# Reading a Nanobody Interface: Substitutions Against an Archaeal Dephospho-CoA Kinase

## The starting design

The target is the GTP-dependent dephospho-CoA kinase from archaea, an enzyme of coenzyme A biosynthesis; the sequence used here may be one domain of it. The binder is a nanobody of 120 residues. Both chains are numbered sequentially from their first residue, so the nanobody numbers do not follow an antibody scheme.

Target sequence: MYILPESLRNELKKPLGKVVDENRIMDEIKNRKVTAVGDAVTVTIYEKGVVPDLTVVDFKIMRKELKGLREKVSHIGNRVVRINNPPGTITDELWQAVKDAYDGNEKTRIEVTGEEDLAALPCIFLAPENSVVIYGLPGKGIVTVNVNEGKKQLVGKVLGKMSTG

Starting design: QVQLQESGGGLVQAGGSLRLSCAASGSPYPIFIMGWYRQAPGKQRELVAAISIDGDTEYANSVKGRFTISRDNAANTVYLQMNSLKPEDTAVYYCNVQERGRGGVIIEYWGQGTQVTVSS

This is the structural model for those sequences.
């Protein structure tokens, strides 16, 4: 289990990839294996006709305009894994769920009780080649990460700073 | 990972019958619950029937007495016998199975769906 130290929080406010406008996101994800982390980004790309290969959501923000969000997302993926992930952690359950999703061929949705915001890290680190990972960054927008060895090494260094509590 | 193969849908006249089948393969763990959901246009996906590995069943009130769920544990296959079909049974029917993963995590699988159309 990885635990986020307070000193690392500011580093994670920096995008791990390219910040893109919603109207340009299709250029970044076309013909890729797609991982979407977060409720809003998942709906955004689904409404543009893209079914992610891996989706990680927590359904945490529930406004009236977002009541239909669970309904829309409930049709994304044909394999659903429900896990607990306390705030500020990457649990072994989350890590293994991401690994199993990438190792299989089924489009997987991971539903998280707790927080999913650190899930972008295992999603990048464990991703197969030709993957793009998409997540939302508050105040910045949608971040796309073209997964390559450099990005995996970057994430590996971040994970090394998070080690055990 | 579990893979689901659905069959048995189609077009049928009101009062008729259909039998849906769903075979589950690739499970490293016992299939704990197998069942069927349906979704009519403009409606939310709803449970139709479910059956546990021990044979305990649950049915939606709208189908009790008309639909029968059963399973073959050796074949990891679930069946839905649908009799006395009504136009309001028209929907896409989805196989749904639940297995236990590592640490007791519940993993749920959905089929691609099979269309059932009941004409008046």
């Amino acid at each position: 289990m990885y635990i986020l130290p307070e000193s690392l929080r500011n580093e994670l406010k920096k995008p791990l990839g390219k910040v893109v406008d919603e109207n340009r996101i299709m250029d970044e994800i076309k013909n890729r294996k797609v991982t979407a982390v977060g409720d809003a980004v998942t709906v955004t790309i689904y409404e543009k006709g893209v079914v992610p290969d891996l989706t990680v959501v927590d359904f945490k923000i529930m406004r009236k305009e977002l009541k239909g969000l669970r309904e829309k997302v409930s049709h994304i993926g044909n394999r659903v894994v429900r896990i607990n992930n306390p705030p500020g952690t990457i649990t072994d359950e989350l890590w293994q769920a991401v690994k199993d999703a990438y190792d299989g061929n089924e489009k997987t949705r991971i539903e998280v009780t707790g927080e999913e915001d650190l899930a972008a890290l295992p999603c990048i680190f464990l991703a197969p080649e030709n993957s793009v990972v998409i997540y939302g960054l508050p105040g910045k927008g949608i971040v796309t990460v073209n997964v390559n060895e450099g990005k995996k090494q970057l994430v590996g260094k971040v994970l090394g700073k998070m080690s055990t509590g | 990972q579990v893979q689901l193969q659905e069959s048995g849908g189609g077009l049928v006249q009101a009062g008729g019958s259909l039998r849906l089948s769903c075979a589950a393969s690739g499970s490293p763990y016992p299939i704990f619950i197998m069942g069927w959901y349906r979704q009519a246009p403009g409606k939310q996906r709803e449970l139709v029937a479910a059956i546990s590995i021990d044979g305990d069943t649950e049915y939606a009130n709208s189908v009790k007495g008309r639909f029968t769920i059963s399973r073959d544990n050796a074949a990891n296959t679930v069946y839905l016998q649908m009799n006395s079909l009504k136009p309001e049974d028209t929907a896409v029917y989805y196989c749904n199975v639940q297995e236990r993963g590592r640490g007791g995590v519940i993993i749920e699988y959905w089929g691609q769906g099979t269309q059932v159309t009941v004409s008046s």

The nanobody sits mainly against a target strand, R79 to I83, with helices and loops around it. Its CDR3 does much of the work. There, R102 pairs with target D100 and rests on Q96, V105 packs against I83, and I107 covers R79 and V81. E108 forms a salt bridge with target R82 and a backbone-to-backbone hydrogen bond with V80, while Y109 packs on and hydrogen-bonds to R79. I106 makes only slight contact with the strand. From the framework, W110 meets target N78, Q1 reaches R79, G104, E106 and the backbone of D100, Q44 packs on E71, and Q39 and R45 each hydrogen-bond to H75.

Structures and outcomes alike are computed; nothing here has been tested in the laboratory. Each round applies its substitutions to the working design, the best one so far.

## Round 1: I107F/Y109H

Two neighbouring CDR3 residues change: I107 to phenylalanine and Y109 to histidine. The variant is a far poorer predicted binder, and the working design stays as it is. I107 had covered target R79 and V81, and Y109 had packed on and hydrogen-bonded to R79. The model gives no reliable placement for either replacement. A bulky aromatic ring may suit the space beside V81 less well than isoleucine, but the two effects cannot be separated.

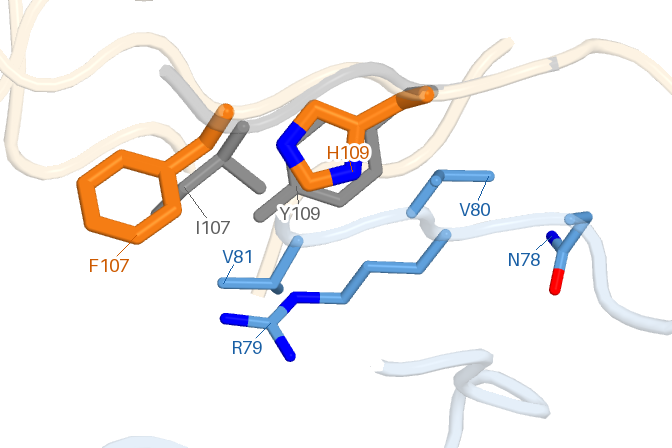
I107F and Y109H near target N78, R79, V80 and V81, with the old side chains gray, the new ones orange, the target blue, and the variant laid onto the earlier design's pose. Only one of the repeated predictions is pictured each time, with dashes for its possible hydrogen bonds; a bond that most other predictions lack is treated as absent in the text.

## Round 2: R102K/I106T/I107L/Y109W

Four CDR3 residues change together: R102 to lysine, I106 to threonine, I107 to leucine and Y109 to tryptophan. Predicted affinity falls sharply, so the starting design is kept. Lysine preserves the positive charge that faced target D100, and leucine preserves an apolar side chain near V81, yet the new contacts cannot be read with confidence. Similar chemistry is evidently not enough for this set, and the contacts do not show which member does the harm.

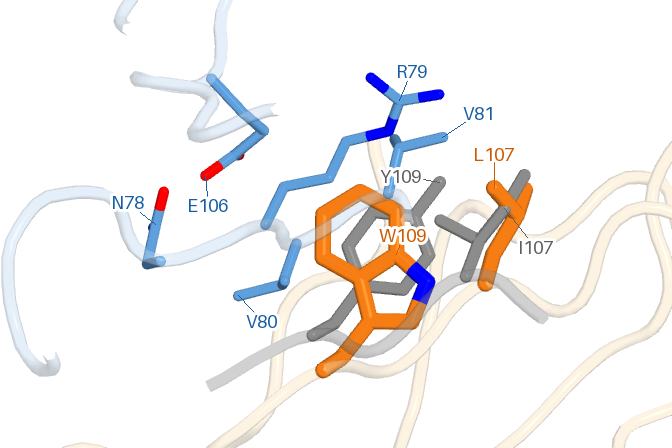
Y109W and I107L near target N78, R79, V80, V81 and E106.

## Round 3: P28I/E58K/R102S/I107E

P28 in CDR1 becomes isoleucine, E58 in CDR2 becomes lysine, and in CDR3 R102 becomes serine and I107 glutamate. This combination is predicted to bind far worse and is set aside. Neither P28 nor E58 had a steady target contact, whereas R102 paired with D100 and I107 packed on R79 and V81. No dependable new pose emerges. One likely cost is the loss of R102's charge, since serine cannot form a salt bridge with D100.

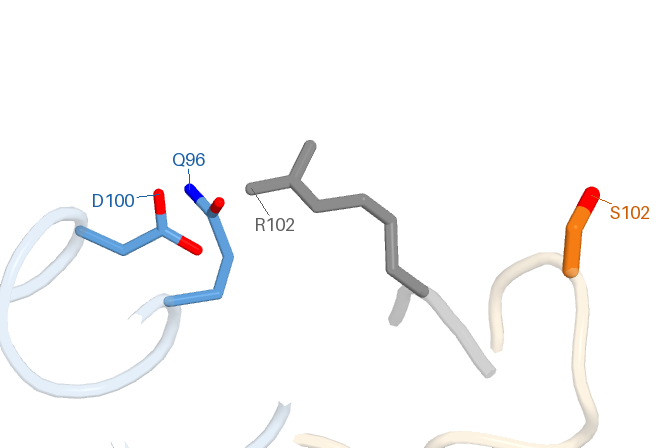
R102S near target Q96 and D100, with the variant laid onto the earlier design's pose.

## Round 4: R102S/V105R/I107E/E108D

All four substitutions lie in CDR3: R102 to serine, V105 to arginine, I107 to glutamate and E108 to aspartate. They are predicted to diminish binding severely, and the working design is unchanged. V105 had packed on target I83, and I107 on R79 and V81. Both apolar side chains are now charged, which probably sacrifices packing against the strand. The variant's own contacts are too uncertain to divide the blame.

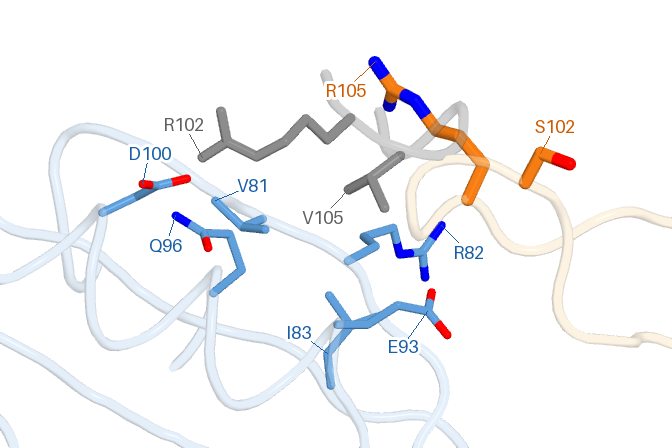
V105R and R102S near target V81, R82, I83, E93, Q96 and D100.

## Round 5: R102K/E108R

Here R102 becomes lysine and E108 becomes arginine, both in CDR3. The pair makes a far worse predicted binder, and the working design stands. E108 had formed a salt bridge with target R82 as well as a backbone hydrogen bond with V80. Arginine reverses the charge, so repulsion from R82 is a reasonable explanation, although the model offers no trustworthy pose and R102K changes at the same time.

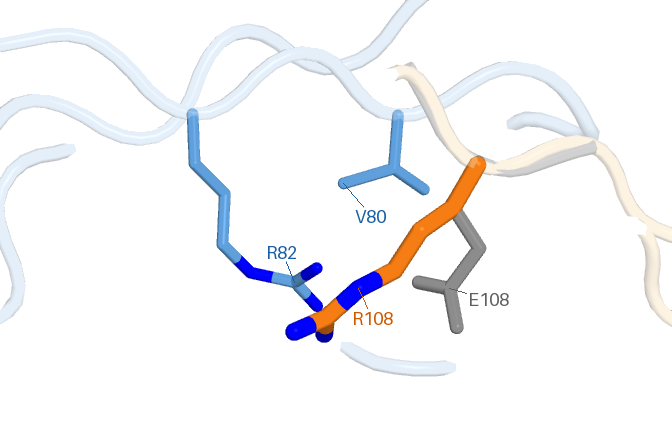
E108R near target V80 and R82, with the variant laid onto the earlier design's pose.

## Round 6: E58K/R102S/I107H/E108D

E58 in CDR2 becomes lysine, while in CDR3 R102 becomes serine, I107 histidine and E108 aspartate. Predicted affinity again decreases by a wide margin, so nothing is carried forward. E58 had no steady contact to lose; the other three all touched the target. Histidine is more polar than isoleucine and probably suits V81 less well. Aspartate keeps the charge of E108 on a shorter side chain, but its separate effect remains unknown.

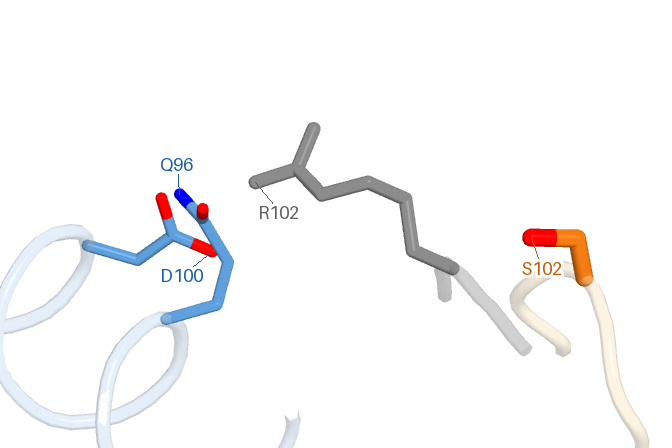
R102S near target Q96 and D100, with the variant laid onto the earlier design's pose.

## Round 7: P28E/I106E

P28 in CDR1 and I106 in CDR3 both become glutamate. The variant is predicted to bind better and becomes the working design. The contacts do not explain why. Residue 28 has no steady target contact before or after, and residue 106 still only grazes target V80, V81 and R82. The framework residue R45 even loses its hydrogen bond to H75. The gain therefore belongs to the pair, with its source unresolved.

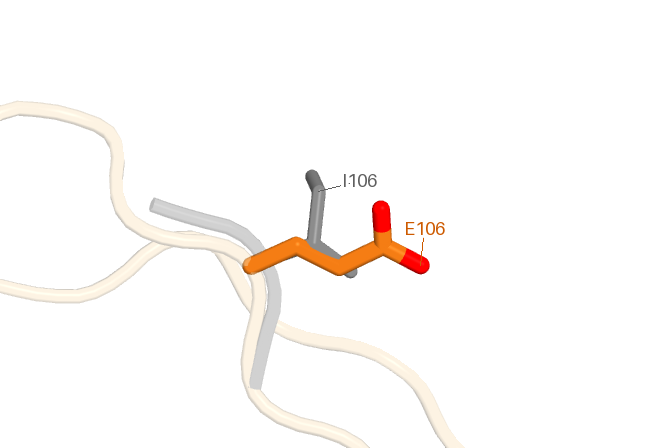
I106E, with no target residue close enough to be drawn.

## Round 8: I33L/G101A/E106T/Y109V

I33 in CDR1 becomes leucine, and in CDR3 G101 becomes alanine, E106 threonine and Y109 valine. Together they are predicted to boost binding, and the working design now carries all four. T106 gains a backbone-to-backbone hydrogen bond with target R82, which may help. V109, by contrast, gives up tyrosine's packing and hydrogen bond at R79 for slight contact with N78 and R79. Q1 loses its packing on G104 and E106, and R102 its packing on Q96. Residues 33 and 101 have no steady contact, so no single change can claim the credit.

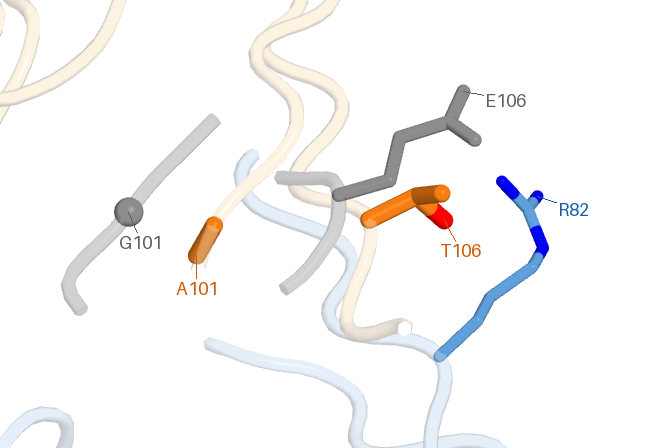
E106T and G101A near target R82.

## Round 9: V105Q/V109L

In CDR3, V105 becomes glutamine and V109 becomes leucine. This is a far poorer predicted binder than the working design, which is retained. In that design V105 packs on both I83 and E93 of the target. Glutamine only skims that area, while L109 packs more fully on R79. The added contact at 109 does not rescue the pair; losing an apolar side chain at 105 is the likelier cost.

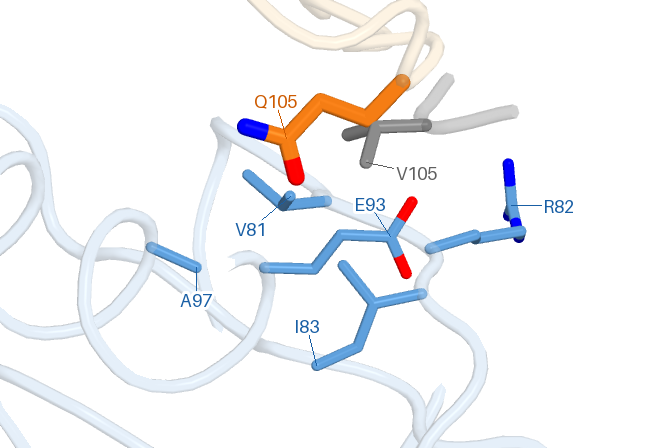
V105Q near target V81, R82, I83, E93 and A97.

## Round 10: I107L/V109L

Two CDR3 positions, 107 and 109, both become leucine. Binding is predicted to be much worse, and the working design does not change. L107 still packs on target V81 but no longer on R79, whereas L109 now packs on R79. Contact is thus partly moved from one residue to the other. Leucine is as apolar as isoleucine but differently shaped, which may matter at 107.

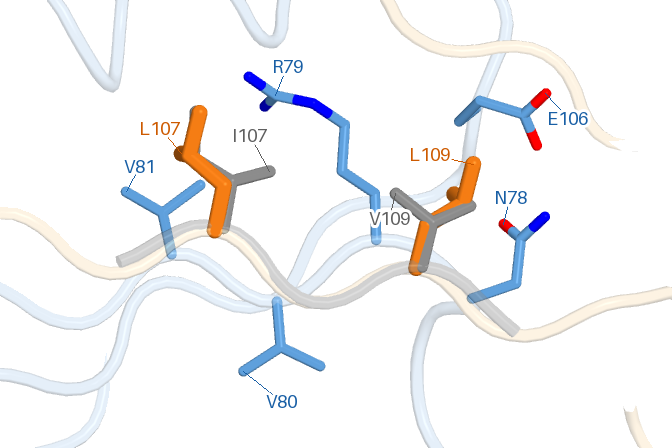
I107L and V109L near target N78, R79, V80, V81 and E106.

## Round 11: V105A/E108Q

V105 becomes alanine and E108 becomes glutamine, both in CDR3. Predicted affinity drops steeply, leaving the working design in place. V105 had packed on target I83 and E93, and E108 had paired with R82. Alanine offers less apolar surface and glutamine carries no charge, so each plausibly weakens its contact. With no settled pose, their shares cannot be told apart.

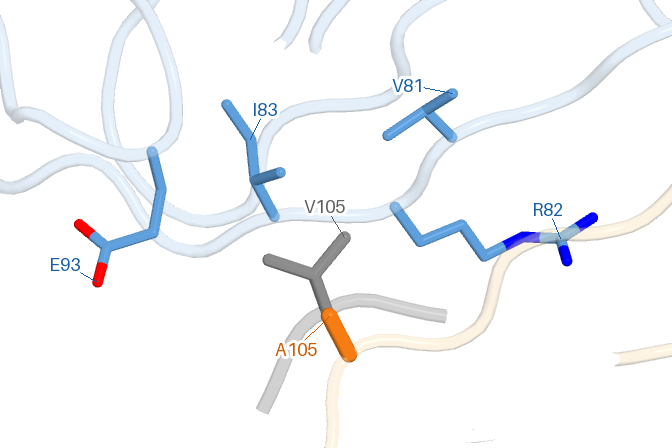
V105A near target V81, R82, I83 and E93, with the variant laid onto the earlier design's pose.

## Round 12: T106V/I107L

T106 becomes valine and I107 becomes leucine, side by side in CDR3. The result is predicted to bind far worse and is not kept. T106 had shared a backbone-to-backbone hydrogen bond with target R82, and I107 had packed on R79 and V81. Neither interaction can be confirmed in the variant. Both substitutions are apolar, so lack of greasy character at 107 is not the problem; the contacts do not reveal more.

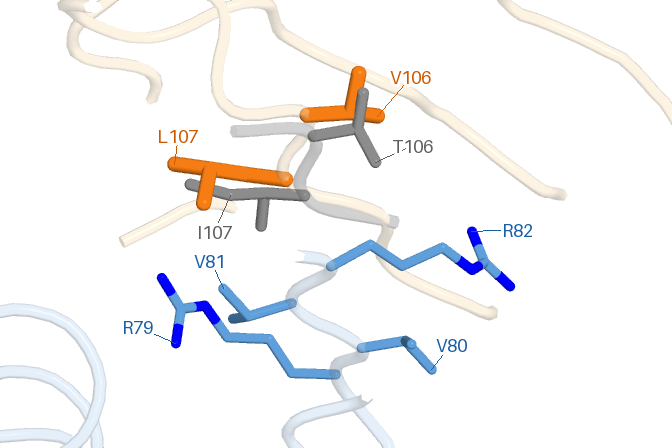
I107L and T106V near target R79, V80, V81 and R82.

## Round 13: V105E/E108W

V105 becomes glutamate and E108 becomes tryptophan, again in CDR3. The model expects a large loss of binding, and the working design is kept. Glutamate would bring a negative charge to a site beside target E93, where repulsion is likely. Tryptophan, meanwhile, cannot replace the salt bridge between E108 and R82. No confident arrangement is found for either residue.

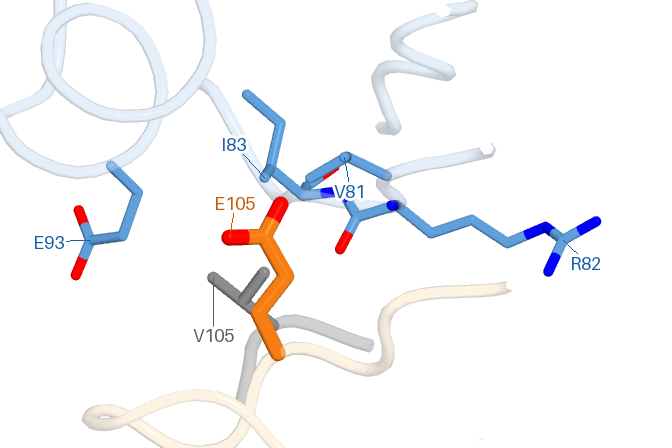
V105E near target V81, R82, I83 and E93, with the variant laid onto the earlier design's pose.

## Round 14: G103R/T106I/I107V/E108P

Four CDR3 substitutions come together: G103 to arginine, T106 to isoleucine, I107 to valine and E108 to proline. The set is a much poorer predicted binder, so the working design persists. G103 had only brushed target E93, but the other three held the strand. Proline lacks both the charge that paired with R82 and the backbone hydrogen that most residues have, a plausible handicap here. The uncertain pose leaves the individual effects open.

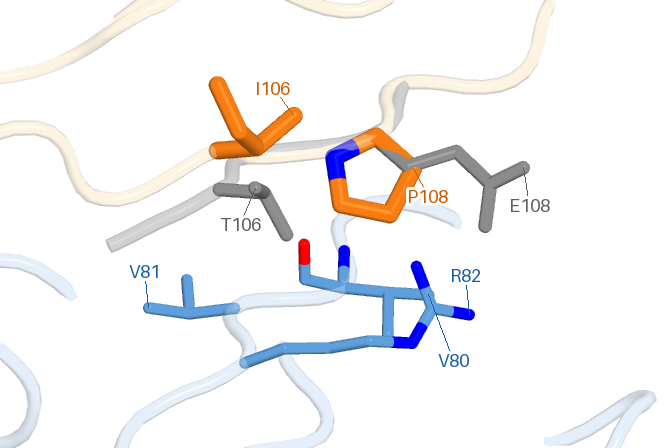
T106I and E108P near target V80, V81 and R82, with the variant laid onto the earlier design's pose.

## Round 15: E58K/G103R

E58 in CDR2 becomes lysine and G103 in CDR3 becomes arginine. The pair is predicted to bind better and is carried forward as the new working design. R103 now packs on target E93 and forms a salt bridge with it, where glycine had made only slight contact. Pairing opposite charges probably contributes. K58, like E58 before it, has no steady target contact, so its share is unknown.

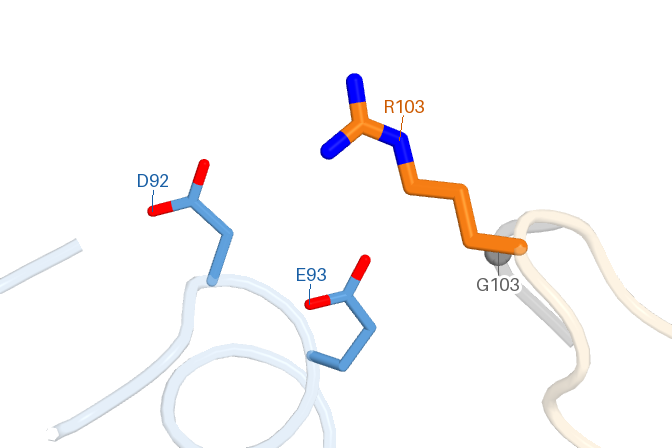
G103R near target D92 and E93.

## Round 16: I107E/V109Y

In CDR3, I107 becomes glutamate and V109 becomes tyrosine. Predicted affinity falls heavily, and the working design remains. On paper the contacts look rich: E107 forms a salt bridge with target R79 and packs on V81, Y109 packs on and hydrogen-bonds to R79, and R45 gains a hydrogen bond to the backbone of S74. But E107 also lies close to D100, and this meeting of like charges may offset the gains.

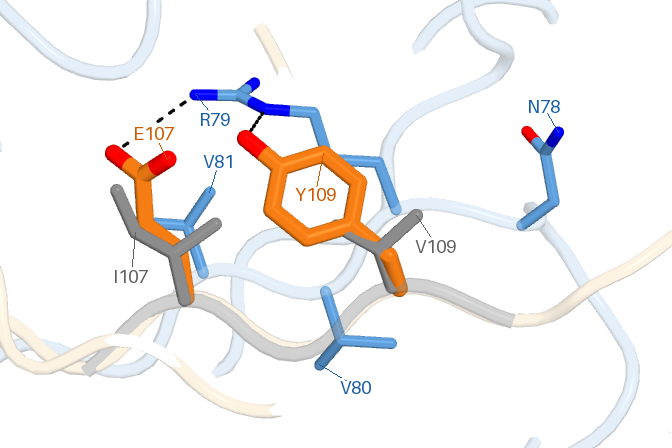
I107E and V109Y near target N78, R79, V80 and V81.

## Round 17: R103F/I107M

R103 becomes phenylalanine and I107 becomes methionine, both in CDR3. The variant is predicted to bind far worse, and the working design is retained. Phenylalanine has no charge with which to keep the salt bridge to target E93, a likely loss. Methionine is still apolar, but its contacts with R79 and V81 cannot be established, so its part is unclear.

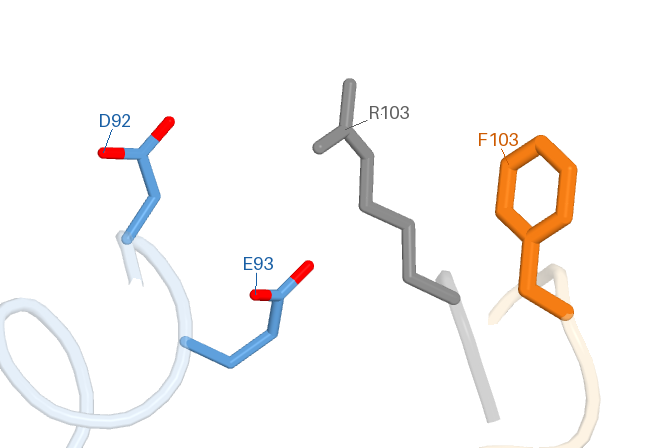
R103F near target D92 and E93, with the variant laid onto the earlier design's pose.

## Round 18: R103M/E108D

R103 becomes methionine and E108 becomes aspartate, once more in CDR3. This too is a far poorer predicted binder, and the working design stands. Methionine is uncharged and cannot maintain the salt bridge with target E93. Aspartate retains a negative charge, but its shorter side chain may reach R82 less well. No reliable pose shows which change matters more.

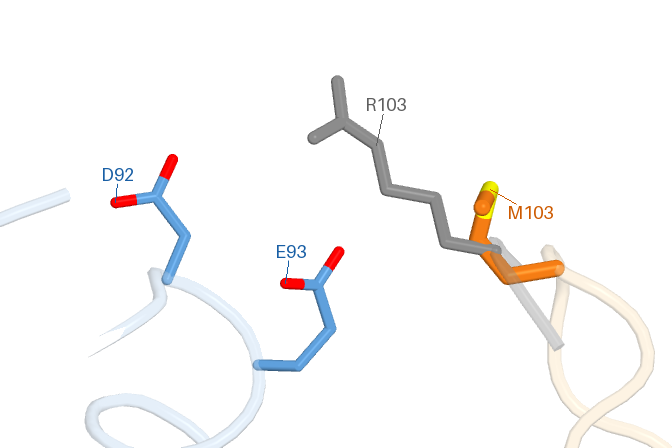
R103M near target D92 and E93, with the variant laid onto the earlier design's pose.

## The final design

The best design is the one from round 15. Relative to the start it carries P28E, I33L, E58K, G101A, G103R, I106T and Y109V, and it is predicted to bind far better.

Final design: QVQLQESGGGLVQAGGSLRLSCAASGSEYPIFLMGWYRQAPGKQRELVAAISIDGDTKYANSVKGRFTISRDNAANTVYLQMNSLKPEDTAVYYCNVQERARRGVTIEVWGQGTQVTVSS

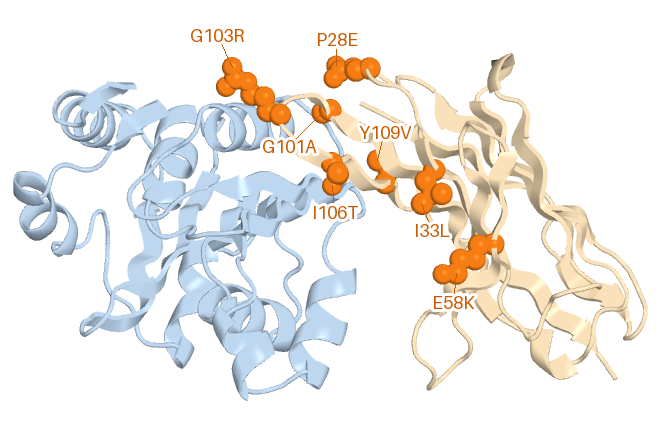
The whole final complex, with the target pale blue, the binder pale orange, and the side chains that differ from the start shown as orange spheres.

## What this target wants from a binder

The predictions favor a CDR3 that keeps three residues intact. Every round that lost changed binder position 105, 107 or 108, and no round that gained touched them. Since these changes always came with others, this is a strong pattern rather than proof for any one residue.

Position 105 calls for an apolar side chain of valine's size against target I83 and E93; arginine, glutamine, alanine and glutamate all appear in losing sets. Position 107 favors isoleucine over R79 and V81. Even leucine, valine and methionine accompany losses, so being apolar is not sufficient. Position 108 favors glutamate, which pairs with R82; avoid reversing or removing its charge, and do not assume that aspartate will substitute.

At 103, arginine facing E93 is favored, while phenylalanine and methionine there accompany losses. At 106, threonine goes with a backbone hydrogen bond to R82, although glutamate also featured in a gain. At 109, valine is accepted despite its light contact, so more contact there is not automatically better. The importance of R102 stays open, because it changed only alongside 107 or 108.

In the framework, Q1, R45 and W110 still contact the target in the final model and were never substituted, so keeping them is the cautious choice. The gains at 28, 33, 58 and 101 came without steady contacts and only in combination, so they teach less about what this surface needs.